Substitutions in a minibinder against a META domain-containing protein

The target is a META domain-containing protein from Flammeovirgaceae.

Target sequence: MNFLKSASIIVPLFALLSSCKSGEKVSNNSKKMTSLKSTSWELYAFEDGKAITYPDEKKVTLVFDENGKKVSGFAGCNRFFGTAKTERETISFGPMGATKMMCAEPAMGIEDKFLSMVEQTSAFEIKGDQLLLKSEEGVILTYNKGE

Starting binder sequence: QFEDLDEVEFPVKNKKGKLYWVILFKKDDKYYALVLNEEGNEILVEAYYNDPIALKEFIVDMVKDL

Structure prediction before any mutation:
């Protein structure tokens, strides 16, 4: 009757702990989202990979239209819009239009850097729920999927 | 149509029915948009672009959310 009282202590705890450390439970099958059509993105980080601290929680956004050829969003202070061209893993942005407001720092500095990095973008990668925009030197903008 | 004109002015109502004035104009080979209050005495928004059709679409959509 009673063999189970002893066996329950030992086995499952040690085996599970060992296998969880290696990151083998990580699912990375989500990297196959390849279309920007009708997607919305919130800027998380510049090239240093550190989360951006936004004043008033007003995040920079990048929104692609249903054809993936028009973009718009909030740049930190101003709203912006323009065009994008994609081909396989490449992307380039046309000149941007924007509103002409002045904001205090850090909002203006965030906006200036964001628009500069968009201009330098030549490639993209969708990696799970993240959009990576890249220059010739590597990742320069990291976005999380918006709503 | 707007590509051939120096200036166009028209009203737009937001989602609450409030009236605004939009002025589209060309200056130095660029296109600009102004959004004015109903009285026409306060500039609320200024924007620019190199394509007047896209600029109009953008500014009209923005006014709807004012």
């Amino acid at each position: 009757m009673n063999f189970l009282k002893s066996a329950s202590i030992i086995v499952p705890l040690f085996a599970l702990l060992s296998s969880c450390k290696s990151g083998e439970k990580v699912s990375n099958n989500s990297k196959k989202m390849t279309s920007l059509k009708s997607t919305s993105w919130e800027l998380y980080a510049f090239e240093d990979g550190k989360a951006i601290t936004y004043p008033d929680e007003k995040k920079v956004t990048l929104v692609f239209d249903e054809n993936g050829k028009k973009v718009s969003g909030f740049a930190g202070c101003n709203r912006f819009f323009g065009t994008a061209k994609t081909e396989r893993e490449t992307i380039s942005f046309g000149p941007m239009g924007a509103t002409k407001m002045m904001c205090a720092e850090p909002a203006m500095g965030i906006e200036d850097k964001f628009l500069s990095m968009v201009e330098q973008t030549s490639a993209f990668e969708i990696k799970g729920d993240q959009l990576l925009l890249k220059s010739e030197e590597g990742v320069i903008l990291t976005y999380n999927k918006g709503e | 149509q707007f590509e051939d004109l120096d200036e166009v002015e028209f009203p737009v109502k937001n989602k609450k029915g409030k009236l605004y004035w939009v002025i589209l104009f060309k200056k130095d080979d660029k296109y600009y948009a102004l959004v004015l209050n109903e009285e026409g005495n306060e500039i609320l928004v200024e924007a620019y672009y190199n394509d007047p059709i896209a600029l109009k679409e953008f500014i009209v959509d923005m006014v709807k959310d004012l």

All structures and binding outcomes below are computed by a model, not measured.

Taken as a whole, the first candidate, N50H with A54I, may well bind more tightly than the starting sequence, by prediction. In the binder, loop residue Asn50 only grazes target Pro95, and helix residue Ala54 only grazes target Phe81. The larger His50 and Ile54 rest against these nonpolar partners, which probably outweighs the loss of contact between binder Tyr48 and target Ala98 and the looser fit of binder Met62 on target Thr99. Both substitutions enter the parent sequence, the best design so far.

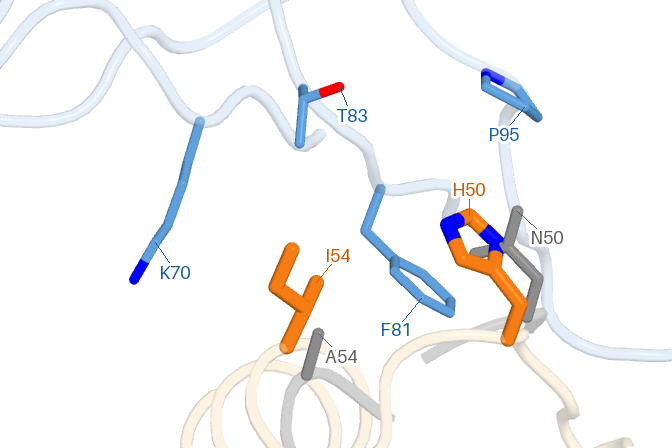
A54I and N50H near target Phe81 and Pro95, with old side chains in gray, new ones in orange and target residues in blue. These views use one predicted model apiece and draw its polar contacts as dashes; the text follows the consensus of the predictions, so the two can differ.

In silico, V45M with L55Y should sharply lower affinity relative to the parent sequence, which stays unchanged. Binder Val45, on the fourth strand, lies against target Thr99, while binder Leu55, on the helix, meets target Phe81. Both replacements are larger and may crowd these sites, but the candidate cannot be placed reliably on the target, so its contacts are unknown.

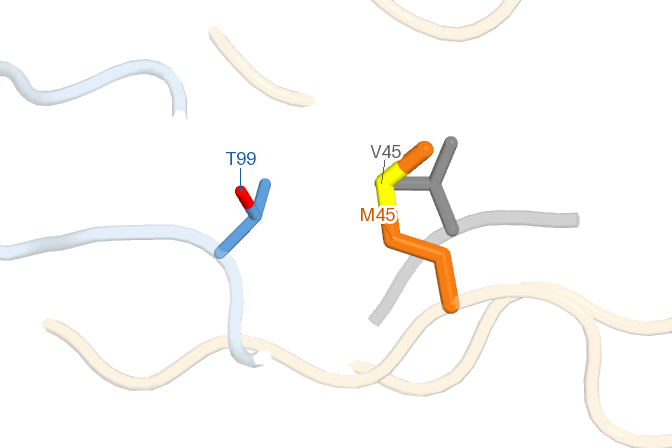
V45M beside target Thr99.

Modeling suggests that, with E46K and M62Q, the binder loses much of its affinity, and neither is kept. Binder Glu46 lies against target Lys100, and their backbones share a hydrogen bond; binder Met62 only brushes target Arg79 and Thr99. No dependable complex emerges, although repulsion between the new lysine and target Lys100 is a plausible cause.

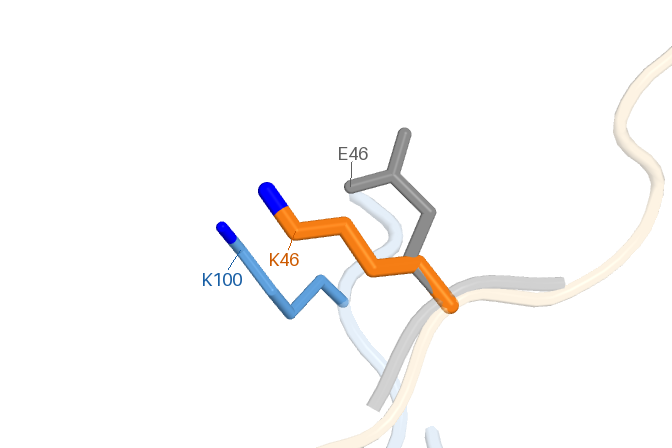
E46K beside target Lys100, overlaid on the parent pose.

The pairing of V45H and F58W seems to hurt predicted binding badly and is dropped. Binder Phe58 reaches from the helix to target Arg79, Phe81 and Thr99, the last of which also meets binder Val45. Tryptophan may be too bulky for this space, or histidine a poor replacement for the compact valine; the modeled arrangement is too uncertain to tell.

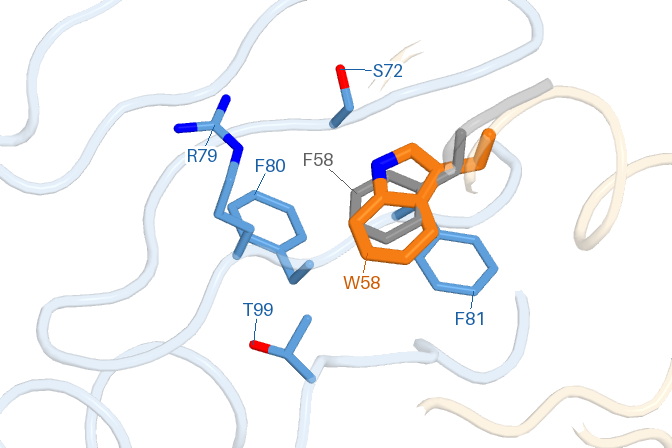
F58W among target Arg79, Phe81 and Thr99.

Taken together, Y49R, I54F, L55I and E57L may well give far weaker predicted binding than the parent sequence, which stands. Binder Tyr49, Ile54 and Leu55 all touch target Phe81, Tyr49 also hydrogen bonds to the backbone of target Pro95, and binder Glu57 forms a salt bridge with target Lys70. The candidate has no credible placement, perhaps because so much of the nonpolar cluster changes at once.

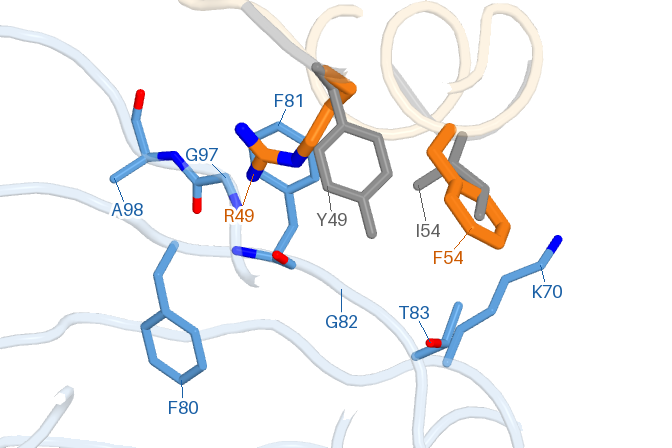
Y49R and I54F near target Lys70, Phe81 and Gly97, overlaid on the parent pose.

In silico, Y48D with L66M should raise affinity greatly. On the fourth strand, binder Tyr48 simply leans on target Lys100, whereas Asp48 keeps that contact and adds a salt bridge to the lysine's positive amino group. Binder position 66 makes no lasting target contact as leucine or methionine. The new charge pair is therefore the likelier explanation, although Y48D is not tested separately. Both substitutions are carried forward.

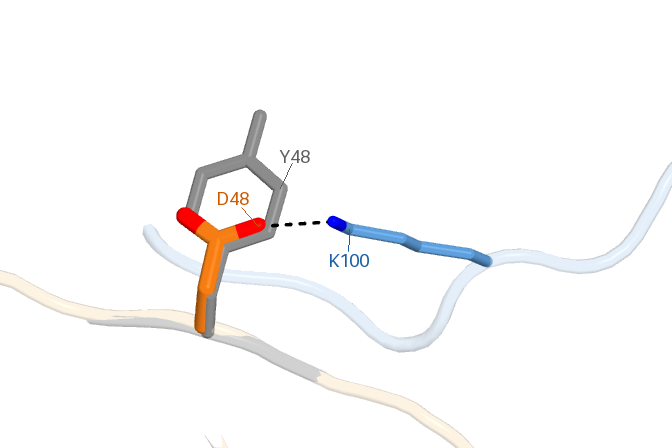
Y48D beside target Lys100.

Modeling suggests that, with K27Q, Y32K, N41D and E57W, the binder gains affinity, and all four join the parent sequence. The salt bridge from binder Glu57 to target Lys70 gives way to a tryptophan lying across target Lys70, Val71 and Ser72. Binder Ile54 now also reaches that lysine, while binder Tyr49 leaves target Met96. The other three new residues have no persistent target contact. The broad indole ring plausibly buries enough surface to repay the lost charge pair, but its share is not isolated.

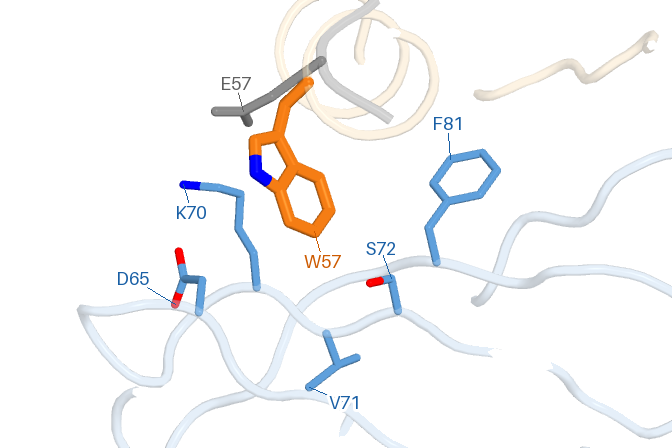
E57W near target Lys70, Val71 and Ser72.

The combination of E46L, A47V, I54H and F58I seems to hurt modeled binding severely and is discarded. It removes the acid beside target Lys100, enlarges an alanine close to the target surface, and replaces two hydrophobic partners of target Phe81 with a more polar residue and a smaller one. Any of these could matter, and no trustworthy structure is available to separate them.

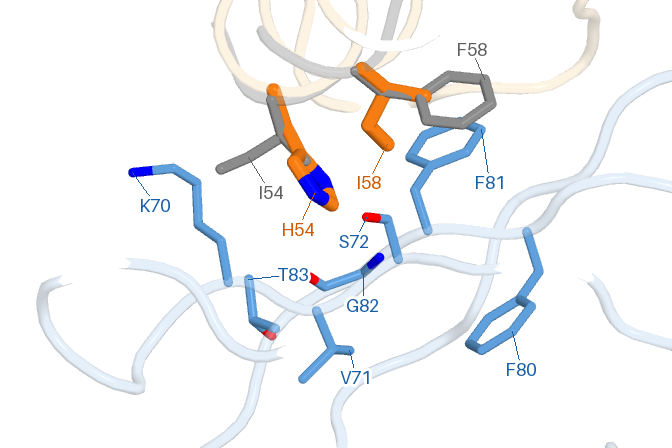
F58I and I54H near target Lys70, Phe81 and Thr83, overlaid on the parent pose.

Taken as a pair, E46R and F58Q may well leave predicted binding far weaker than that of the parent sequence, so neither is adopted. The position of this candidate on the target is unresolved. By inference, binder Arg46 brings a like charge toward target Lys100, while polar Gln58 lacks the flat ring that fits against target Arg79, Phe81 and Thr99.

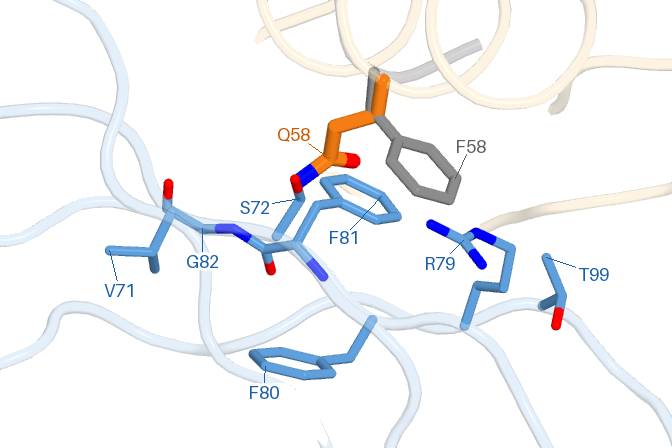
F58Q among target Arg79, Phe81 and Thr99, overlaid on the parent pose.

In silico, E46D with D48F should lower affinity, and the parent sequence is retained. Binder Asp46 preserves the backbone hydrogen bond and packing that glutamate makes with target Lys100. Binder Phe48 touches the same lysine but cannot form the salt bridge of Asp48. Along with the Y48D candidate, this suggests that an acid suits position 48 better than an aromatic ring.

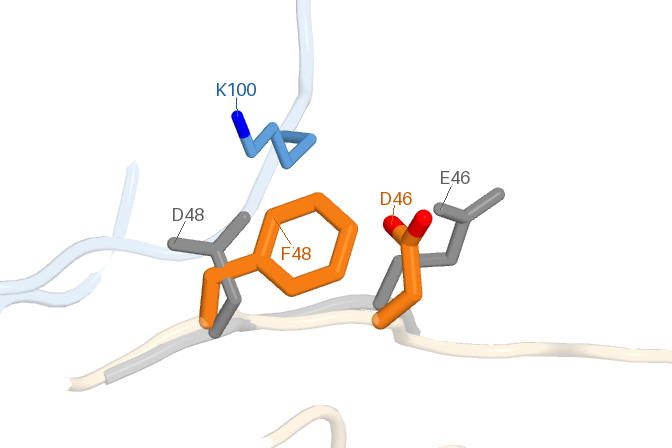
E46D and D48F beside target Lys100.

Modeling suggests that, with Y49K and F58I, the binder loses a great deal of affinity, and the candidate is set aside. In the parent sequence, Tyr49 and Phe58 both contact target Phe81, one from the strand and one from the helix. Removing both rings probably undermines that packing, although the new complex is too uncertain to confirm it.

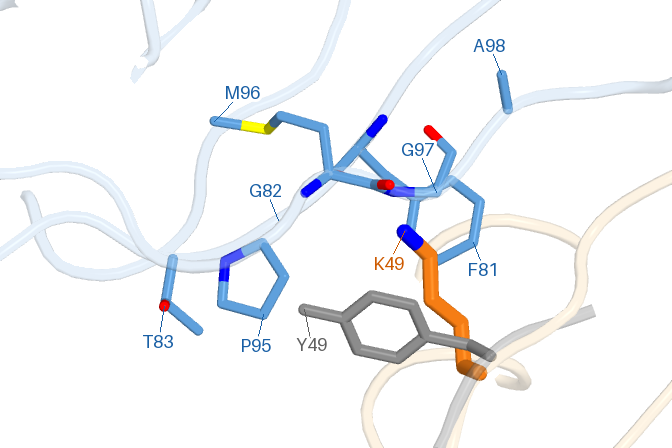
Y49K near target Phe81, Pro95 and Gly97, overlaid on the parent pose.

The pairing of L36I and Y49S seems to hurt predicted binding and is not kept. Binder position 36 has no stable target contact in either form. Binder Ser49 still meets target Phe81 but lacks the tyrosine's contact with Gly97 and its hydrogen bond to the Pro95 backbone, presumably because serine is too short. Elsewhere, binder Ala47 gains packing and Asp48 gains a backbone hydrogen bond to target Ala98, while binder Val45, Trp57 and Phe58 lose some packing.

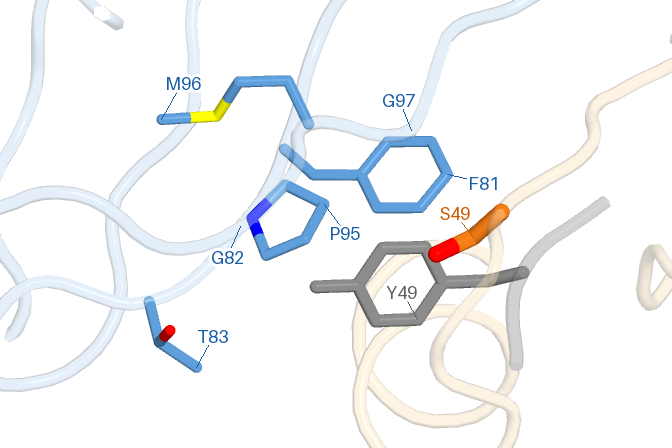
Y49S near target Phe81, Pro95 and Gly97.

Taken as a whole, the I54F and L55F candidate may well bind far less tightly than the parent sequence in the model, and it goes no further. Binder Phe55 maintains contact with target Phe81, but binder Phe54 loses it, keeping only target Lys70 and Thr83. The hydrogen bond from binder Tyr49 disappears, binder Trp57 leaves target Ser72, and binder Phe58 leaves target Arg79. Despite some new contacts, the added rings appear to displace their neighbors.

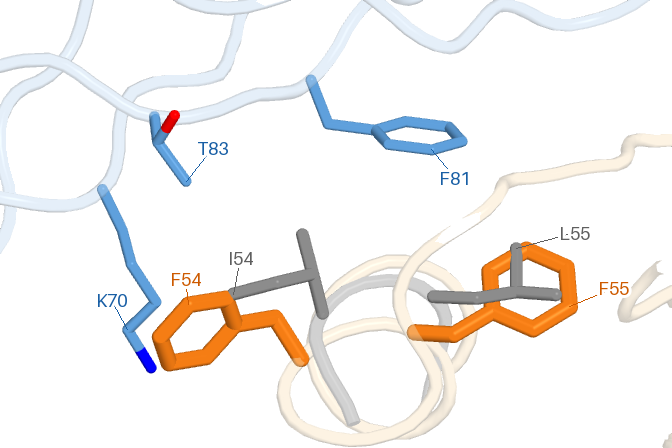
I54F and L55F near target Lys70, Phe81 and Thr83.

In silico, W57I with F58Y should lower affinity steeply, leaving the parent sequence in place. Binder Ile57 merely skims target Lys70, where tryptophan covers Lys70 through Ser72. Binder Tyr58 stays on target Phe81 but exchanges Arg79 and Thr99 for Ser72 and Phe80, and binder Ile54 loses target Lys70 and Phe81. Both the smaller surface at position 57 and the need to accommodate a hydroxyl at position 58 may contribute.

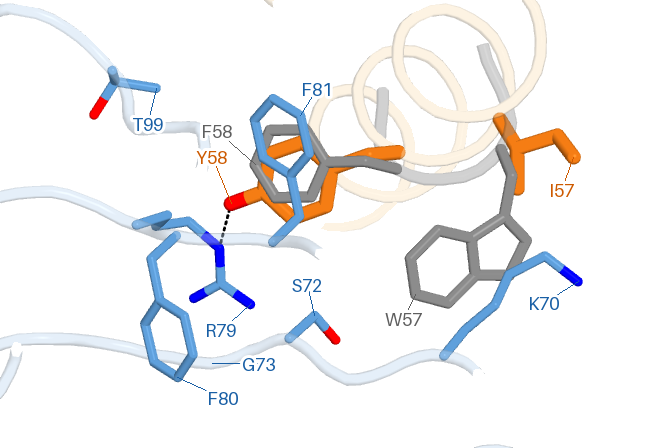
F58Y and W57I near target Lys70, Ser72, Phe80 and Phe81.

Modeling suggests that, with A47I and F58L, the binder suffers a large loss of affinity, and neither is retained. Binder Ala47 sits just within reach of target Phe81, Ala98 and Thr99, on much the same patch as binder Phe58. Isoleucine may overfill that gap and leucine may not replace the ring, but without a reliable complex both ideas remain tentative.

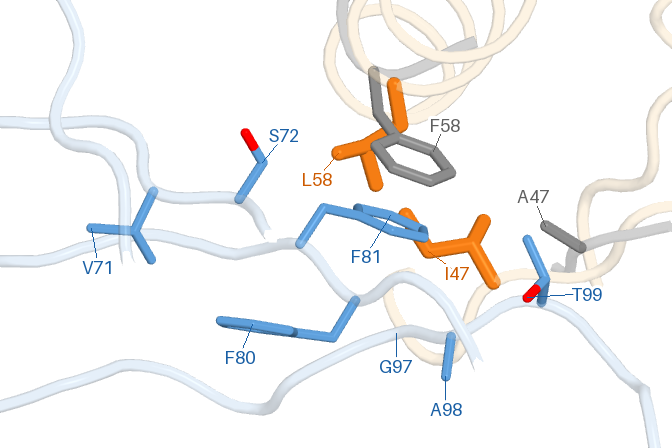
F58L and A47I near target Phe81, Ala98 and Thr99, overlaid on the parent pose.

The pairing of V45T and M62S seems to hurt computed binding greatly and is rejected. Binder Val45 and Met62 rest on target Thr99 and Arg79, respectively, whereas their polar replacements hardly reach them. The binder shifts, losing the backbone hydrogen bond from its Glu46 to target Lys100 and the contact of its Trp57 with target Ser72. These modest nonpolar contacts may thus help to hold the strand and helix in position.

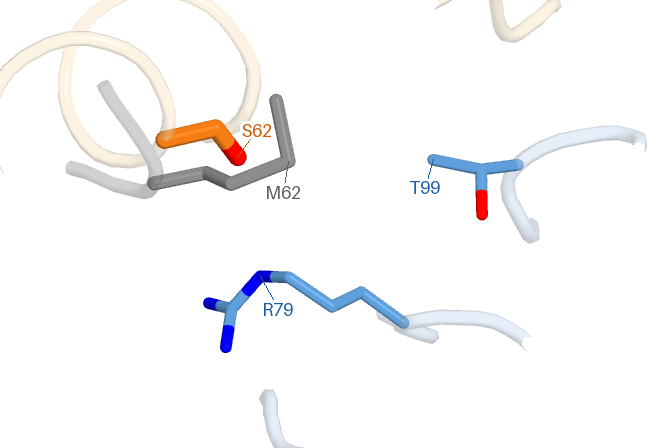
M62S near target Arg79 and Thr99.

Taken together, Y49S, H50D, W57H and F58L may well make predicted binding much weaker than that of the parent sequence, and none is carried forward. The binder moves: its Ser49 hydrogen bonds to the backbone of target Met96 instead of Pro95, its Asp50 loses target Pro95, and its His57 meets target Phe81 rather than Lys70 through Ser72. Binder Leu58, Ala47 and Asp48 find new contacts, while Ile54 and Leu55 lose old ones. The rearranged interface apparently cannot make up for the lost aromatic packing.

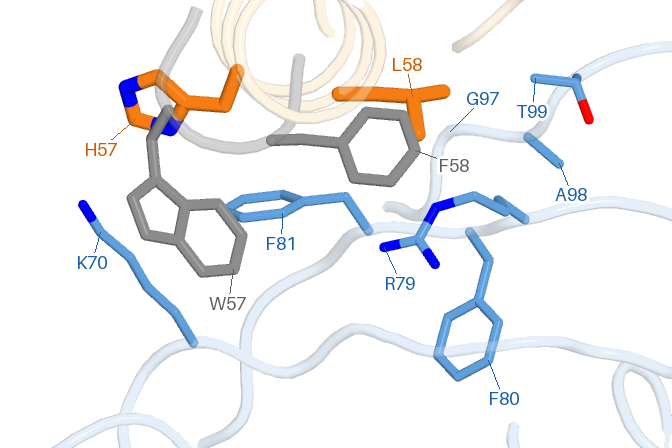
F58L and W57H near target Lys70, Arg79 and Phe81.

In silico, E46K with L55Y should lower affinity markedly, and the parent sequence stands. No well-defined complex is obtained. As in the earlier candidates carrying these substitutions, binder Lys46 may repel target Lys100 and binder Tyr55 may crowd target Phe81, but neither is ever tested alone.

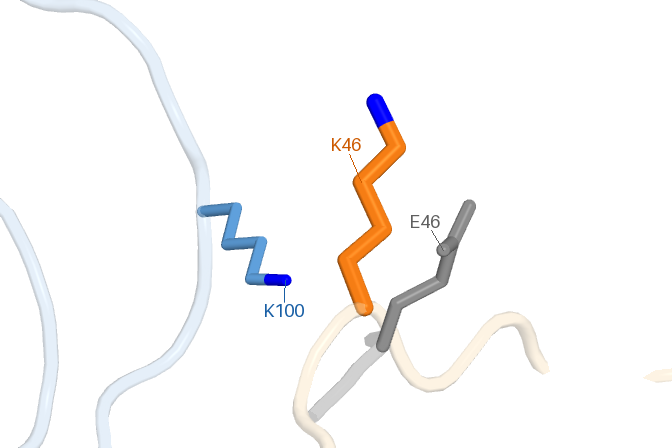
E46K beside target Lys100.

The best design overall is the seventh candidate, which carries K27Q, Y32K, N41D, Y48D, N50H, A54I, E57W and L66M. It is predicted to bind far better than the starting sequence, and its interface is modeled with confidence.

Final binder sequence: QFEDLDEVEFPVKNKKGKLYWVILFKQDDKYKALVLNEEGDEILVEADYHDPIILKWFIVDMVKDM

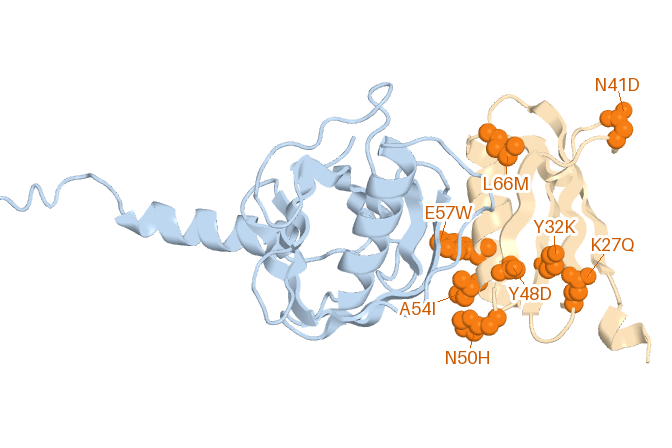
The whole final complex, with the target in pale blue, the binder in pale orange and the side chains that differ from the start as orange spheres.

The predictions favor a binder that surrounds target Phe81 with closely fitted hydrophobic side chains and offers acidic ones to target Lys100. Because every candidate combines substitutions, the preferences at single positions are inferences. On the binder's fourth strand, they are Val45 against target Thr99, Glu46 pairing with the backbone of target Lys100, Asp48 forming a salt bridge to that lysine, and Tyr49 spanning target Phe81, Gly97 and the Pro95 backbone, with loop residue His50 alongside. On the binder's helix, they are aliphatic Ile54 and Leu55 and aromatic Phe58 around target Phe81, a broad Trp57 over target Lys70 through Ser72, and Met62 against target Arg79.

The predictions disfavor candidates with a positive charge at binder position 46, an aromatic ring in place of Asp48, extra bulk at positions 47, 54 and 55, polar residues at positions 45 and 62, or a smaller side chain in place of Trp57. Every candidate that replaces binder Tyr49 or Phe58 is predicted to bind less well, which favors keeping both rings.